# Shaping a minibinder for a bacterial DUF1214 protein

The target is a bacterial DUF1214 domain-containing protein, or possibly one domain of it: MNVVPEDNDGNTPYTLTIAEKVPVDGFTSITVYNSKGYLEKNSLDAYSINNVTAQKNQDGTVTIHFGGDPSNSNYLPITPGWNYIVRMYQPKKELLEGSWKFPDSKAVK

The starting design is an 85-residue minibinder: SLPLRELAVVDKKDGIYRVYVDEDNVAYIEAPDGVLTRLPALEEDERLRYRIRSVTQLGENALSFILVNKDDPDDRILVLWGQPQ

Computed backbone of the complex, before any changes:
């Protein structure tokens, strides 16, 4: 079975939970794109979350909500065929070498 | 149309993906079925300042890109492309 949802219809919410300290000297951003690799206009003007603007959980981690309930913290709308790009500016050696791994997103339920 | 240069071949569970870049530094990924999709690894203001140095598979489900500032080799961006799984 392919790990990408068969129809990726934009109706299944996902979360991504990121550790408090991503090993960068700069910053980290996460941006959602449509199936063609472009930003998809939405009424919230919500396209990207970064470590400066993100709301932190009590333990210091950040949870990004892709789709689902728009009242959730760090909510980014999704569309059919969506994908996302993480940009890590001035990454430290452990990111570049893969000893520190960026987390995978997970479907809700 | 601009000629494409192959940067990487990635063996994923559903088949082989190929990553290309054109002369304007725009990246694309070709799925096993031949469909080519734009990868916005570089934002518009980054295309003139950075180049894609390498593309590798990171784990089973992600591609990573190392971008290097043309004028400062210590100024790097690590870019991960994620799909819902």
């Amino acid at each position: 079975m392919n790990v990408v949802p068969e129809d990726n219809d934009g109706n299944t919410p996902y979360t991504l939970t990121i550790a408090e300290k991503v090993p960068v000297d700069g910053f980290t951003s996460i941006t959602v794109y449509n199936s063609k690799g472009y930003l998809e206009k939405n009424s919230l003007d919500a396209y990207s979350i970064n470590n400066v603007t993100a709301q932190k959980n009590q333990d210091g981690t950040v949870t990004i909500h892709f789709g689902g309930d728009p009242s959730n913290s760090n909510y980014l709308p999704i569309t059919p065929g969506w994908n996302y790009i993480v940009r890590m500016y001035q990454p430290k050696k452990e990111l570049l070498e893969g000893s520190w791994k960026f987390p995978d997103s997970k479907a809700v339920k | 149309s601009l000629p494409l240069r192959e940067l990487a071949v990635v063996d994923k569970k559903d088949g082989i993906y190929r990553v290309y870049v054109d002369e304007d530094n725009v990246a694309y990924i070709e799925a096993p079925d031949g469909v080519l999709t734009r990868l916005p690894a570089l934002e518009e203001d980054e295309r003139l300042r950075y180049r894609i140095r390498s593309v590798t598979q990171l784990g089973e489900n992600a591609l990573s890109f190392i971008l290097v500032n043309k004028d400062d080799p210590d100024d790097r961006i690590l870019v991960l492309w994620g799909q819902p799984q």

The site centers on a target strand. Binder R76, L78, L80 and G82 pair with it through backbone hydrogen bonds to target Q90, M88, V86 and Y84. Alongside, the binder loop around P40 meets target Y33, G37, I85 and R87, while the binder's tail reaches target N8, Y14 and W82.

All structures and outcomes here are a model's predictions, untested by experiment. Each candidate makes changes to the best binder so far, called the reference, and replaces it only by ranking better.

## The loop and helix beside the strand

What happens with P to L at position 40 and Q to I at position 83? The candidate ranks worse. Binder P40 nestles against target Y33, G37 and I85 and hydrogen-bonds to R87 through its backbone, whereas leucine only grazes I85. Position 83 makes little contact either way, so the loop is the likelier cause.

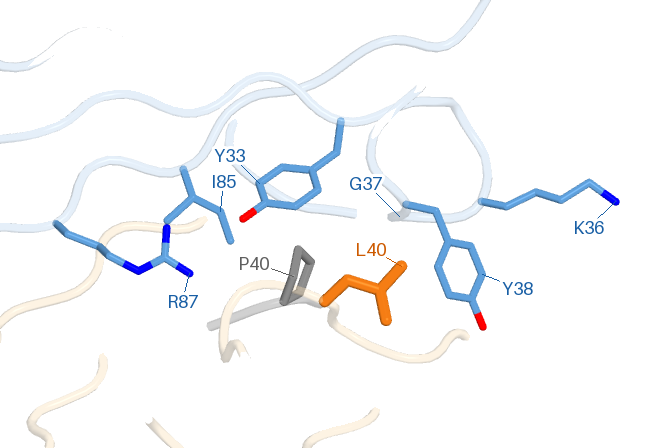
P to L at position 40, with the old side chain gray, the new one orange, and target residues including Y33, I85 and R87 blue. These views use one predicted model apiece and draw its polar contacts as dashes; the text counts only contacts that most of the models share.

Does E to Q at position 46 matter? It is predicted to be harmless. The binder's hydrogen bond to target Y89 fades to a light touch, suggesting that this bond is dispensable.

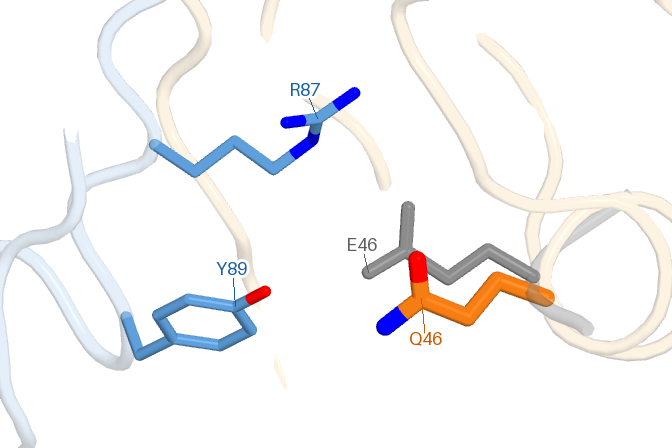
E to Q at position 46, beside target R87 and Y89.

How about P to Y at position 40 with P to I at position 84? This is a predicted loss. Tyrosine hydrogen-bonds to the backbone of target K36 but gives up Y33, I85 and R87, while isoleucine leaves target N8, Y14 and W82. Binder R38 and W81 also lose hydrogen bonds, so the disturbance spreads beyond the changed residues.

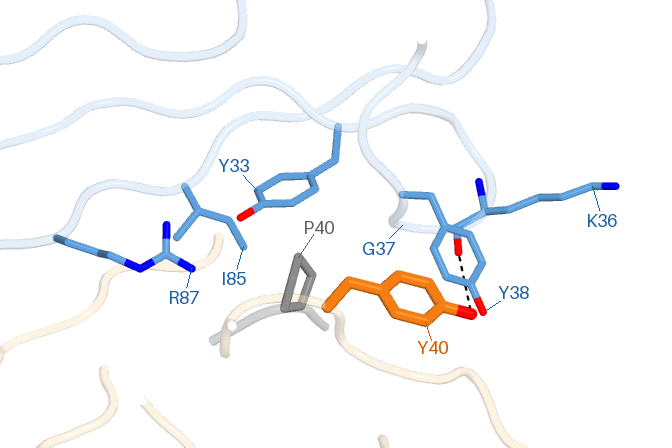
P to Y at position 40, near target Y33, K36 and G37.

## The paired strand

What follows from L to G at position 78 and P to R at position 84? The pair is computed to be unfavorable. Glycine keeps the backbone bond to target M88 but has no side chain to cover M88, P91 and L95. Arginine trades target N8, Y14 and W82 for P5. Either loss of nonpolar packing could be responsible.

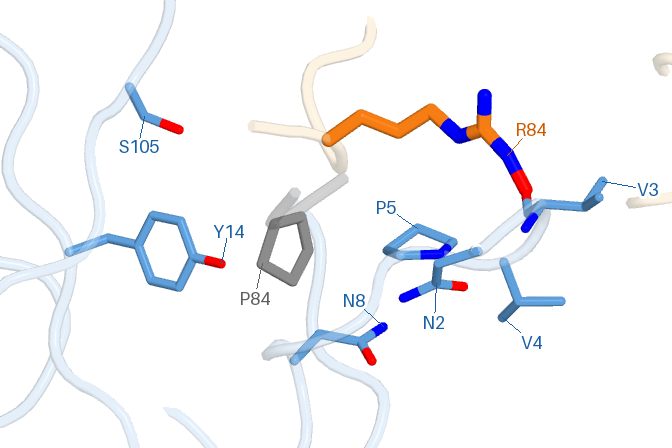
P to R at position 84, near target P5, N8 and Y14.

Does V to M at position 79 shift the ranking? It stays about level. The longer side chain rests on target I85 and R87, which valine only brushes, but binder P40 loses its backbone bond to R87. The effects may cancel.

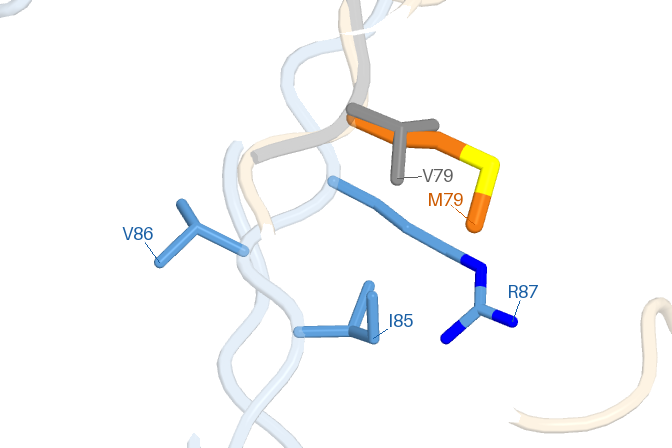
V to M at position 79, beside target I85, V86 and R87.

And L to H at position 80? By the model, binding is about as likely as before. Histidine lies against target V86 instead of M88 and F102, and the backbone bond to V86 survives. Strand pairing may matter more here than side-chain identity.

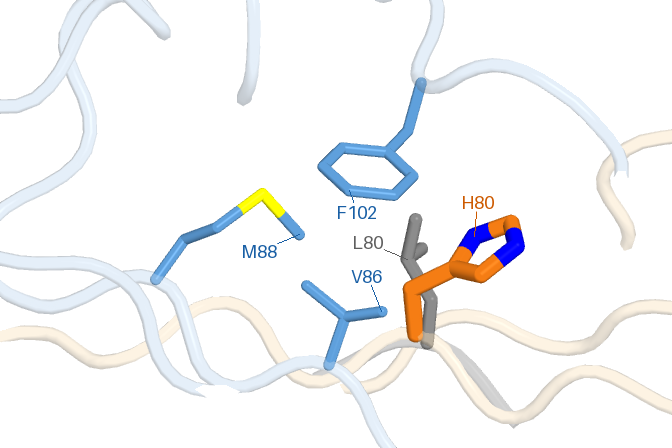
L to H at position 80, with target V86, M88 and F102.

What comes of combining P to Q at position 40, I to L at position 77, L to I at position 78 and L to M at position 80? The result is predicted to be neutral. Glutamine retains only target G37 from proline's contacts. The binder strand stays hydrophobic, with L77 adding target R87 and M88, I78 adding L96, and M80 exchanging M88 for V86. That broader packing may offset the loop's losses.

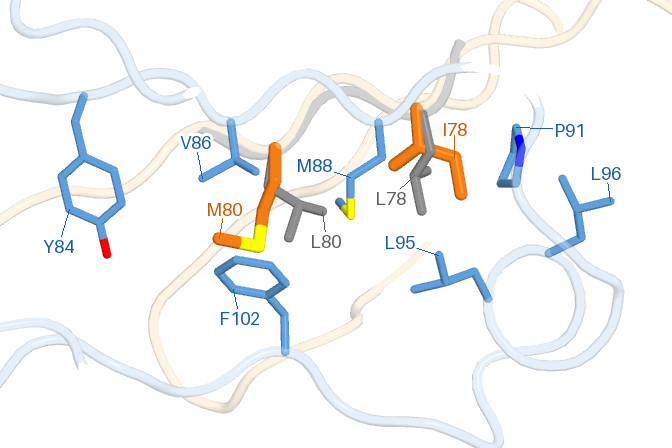
L to I at position 78 and L to M at position 80, near target M88, L95, L96 and F102.

Where do D to E at position 45 and V to S at position 79 lead? They bring a predicted gain, and this candidate becomes the reference. Binder position 45 has no lasting target contact before or after, and serine, like valine, only skims target I85, V86 and R87. Binder E46 now leans on target Y89, but the changed residues' own contacts do not explain the gain.

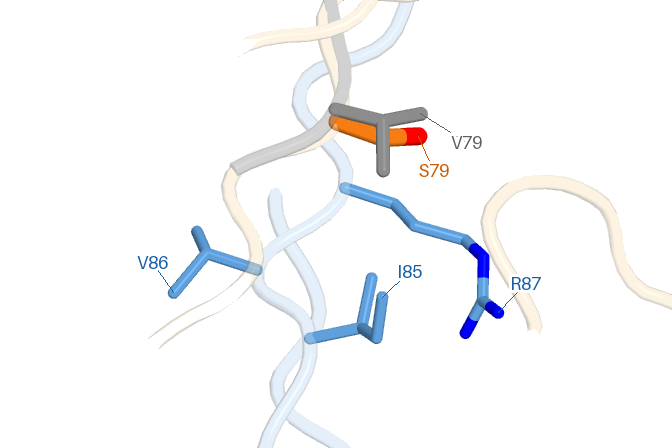
V to S at position 79, beside target I85, V86 and R87.

## The loop and the strand's end

What does A to V at position 41 do? It is predicted to be helpful and is carried forward. Alanine's backbone hydrogen bond to target R87 disappears, and valine makes only glancing contact with I85 and R87. A branched side chain might restrict the loop's shape, but the contacts offer no clear reason.

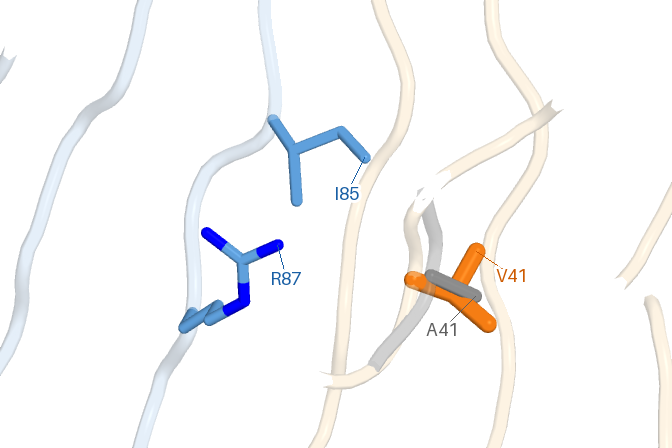
A to V at position 41, near target I85 and R87.

How does the binder fare with I to L at position 29, L to M at position 42, G to V at position 82 and Q to R at position 83? It ranks better, and all four changes join the reference. Valine keeps glycine's backbone bond to target Y84 and adds packing against that residue. Where glutamine made only faint contacts, positively charged arginine forms a salt bridge with target E6 and lies against N83. Binder position 29 still has no steady contact, and 42 still just grazes target R87. The strand's end plausibly supplies the gain, though no change is isolated.

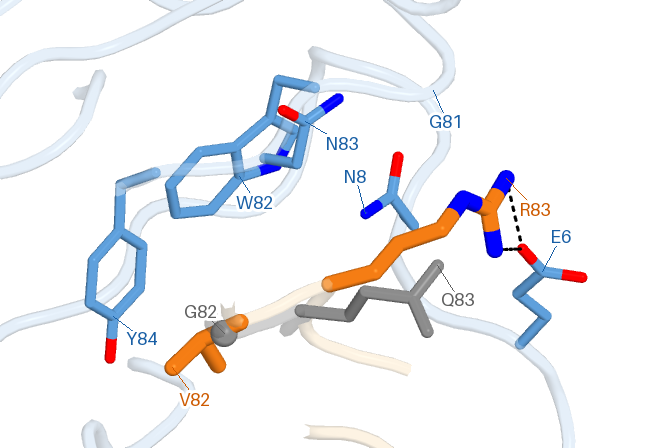
Q to R at position 83 and G to V at position 82, near target E6, N83 and Y84.

## The tail and its neighbors

What about E to Q at position 30 with R to Q at position 83? The candidate roughly ties with the reference. Binder position 30 has no steady contact in either form, and Q83 loses the salt bridge to target E6. That bridge therefore seems unlikely to explain the previous gain by itself.

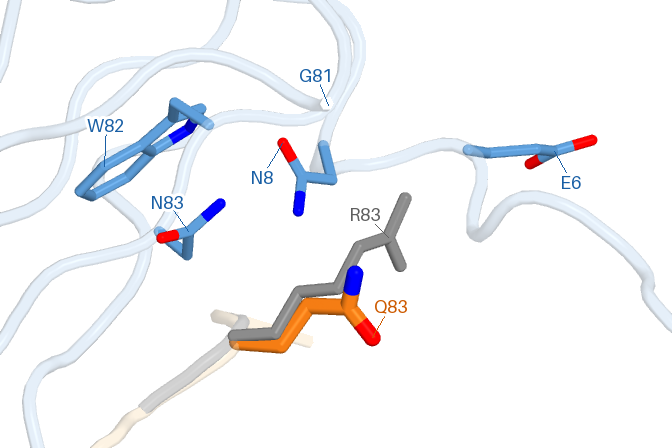
R to Q at position 83, near target E6, N8 and N83.

Does R to Y at position 83 make a difference? It is computed to be neutral. The ring settles against target N8 and G81 in place of E6 and N83, suggesting that this position can do without a positive charge.

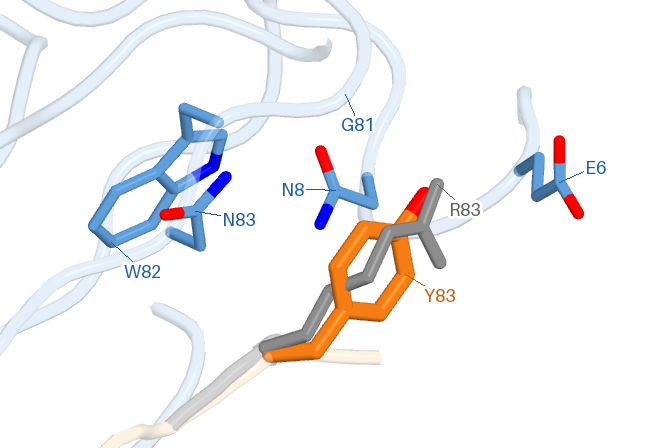
R to Y at position 83, near target E6, N8 and G81.

What is the effect of E to K at position 43, D to Q at position 74, R to Q at position 83 and Q to E at position 85? Together they are predicted to be harmless. Salt bridges to target R87 and E6 vanish, although lysine still lies along R87. Binder position 74 loses a faint contact with target Q90, and position 85 moves a backbone bond from target N8 to D7 while keeping another to Y14. Charge pairing appears to count for little here.

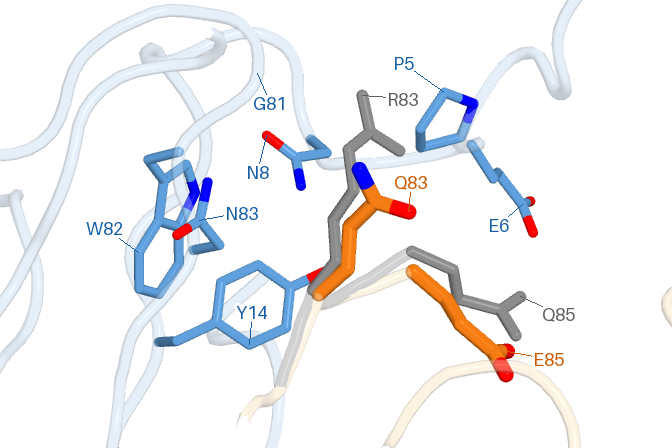
Q to E at position 85 and R to Q at position 83, near target E6, N8 and Y14.

How do S to V at position 79, L to N at position 80, V to Y at position 82 and R to Q at position 83 compare? The ranking hardly moves. Valine adds packing with target I85 and R87, asparagine trades V86 and F102 for M88, tyrosine covers both Y84 and V86, and glutamine releases E6. The backbone bonds to target V86 and Y84 persist, which may explain the tolerance.

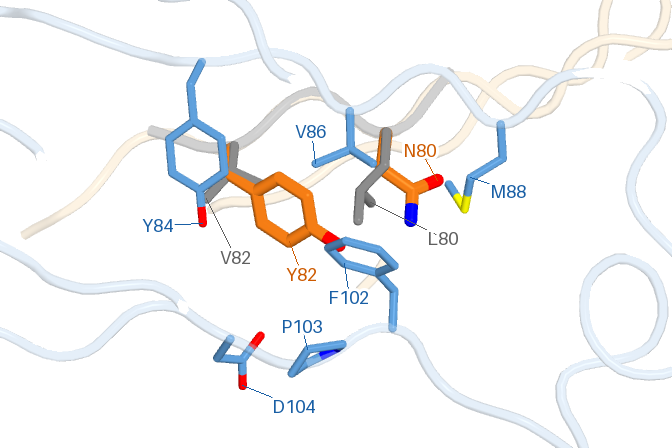
L to N at position 80 and V to Y at position 82, near target Y84, V86, M88 and F102.

## The loops flanking the strand

What results from P to V at position 40 and P to F at position 84? By the model, this candidate is less likely to bind. Valine keeps target Y33 and the bond to R87 but loses G37 and I85. Phenylalanine preserves packing with target Y14, W82 and Y84, yet the backbone bond to N8 is gone. Proline's compact, rigid ring may suit one or both sites better.

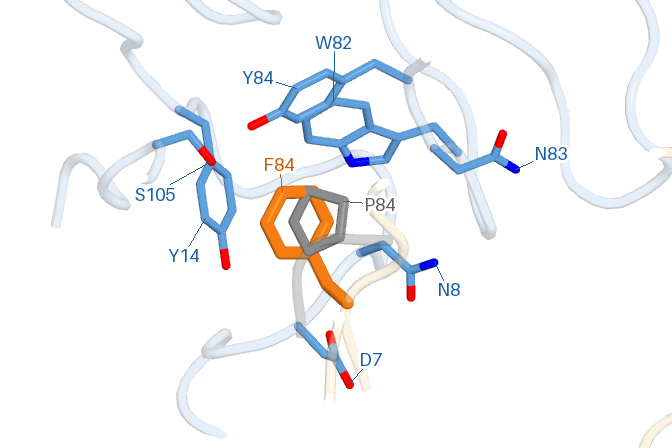
P to F at position 84, among target N8, Y14, W82 and Y84.

And E to W at position 43? Neither a gain nor a loss is predicted. Tryptophan lies against target T31 and R87, perhaps making up for glutamate's salt bridge, if that bridge contributes much at all.

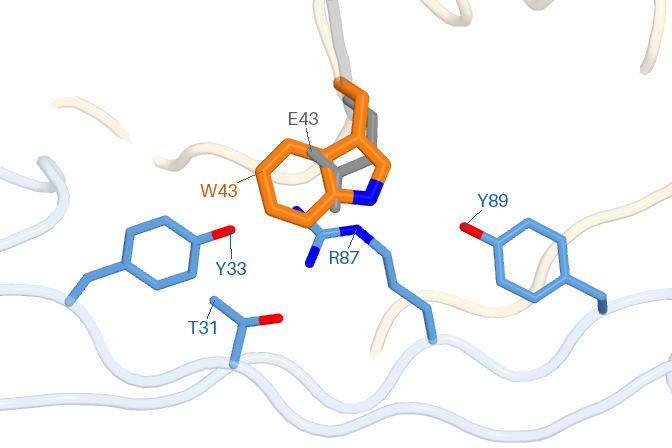
E to W at position 43, near target T31 and R87.

## The whole interface

The best design comes from the candidate that changes positions 29, 42, 82 and 83. It carries L29, V41, M42, E45, S79, V82 and R83, and ranks far better than the start: SLPLRELAVVDKKDGIYRVYVDEDNVAYLEAPDGVLTRLPVMEEEERLRYRIRSVTQLGENALSFILVNKDDPDDRILSLWVRPQ

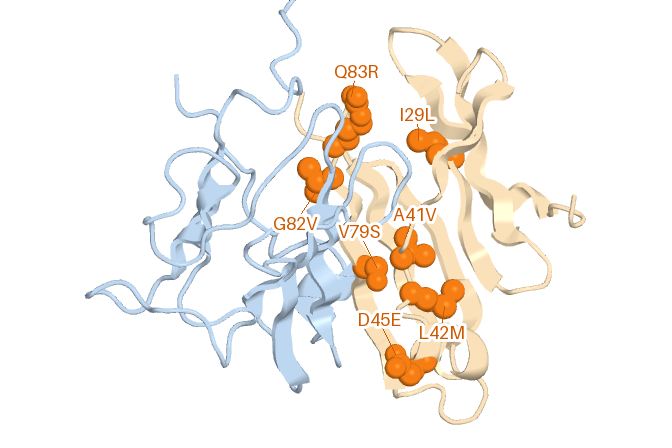
The final complex, with the target pale blue, the binder pale orange, and side chains that differ from the start as orange spheres.

The predictions favor a binder strand whose positions 76, 78, 80 and 82 pair with the target's backbone. Leucine or isoleucine at 78 suits the hydrophobic patch of target M88, P91 and L95, and valine or tyrosine at 82 covers target Y84. Binder R38, I66 and W81 add contacts, though no candidate varies them. Valine is favored over alanine at 41, and E45 with S79 is favored as a pair, for reasons the contacts leave open.

Binder positions 43, 80 and 83 accept varied side chains, and the salt bridges appear optional. The predictions favor keeping proline at 84, against the target's aromatic residues, and at 40, against target Y33, G37 and I85. Every candidate replacing P84 ranks worse, as do most replacing P40 and the one with glycine at 78. None of those changes is tested alone, but they are the ones the predictions suggest avoiding.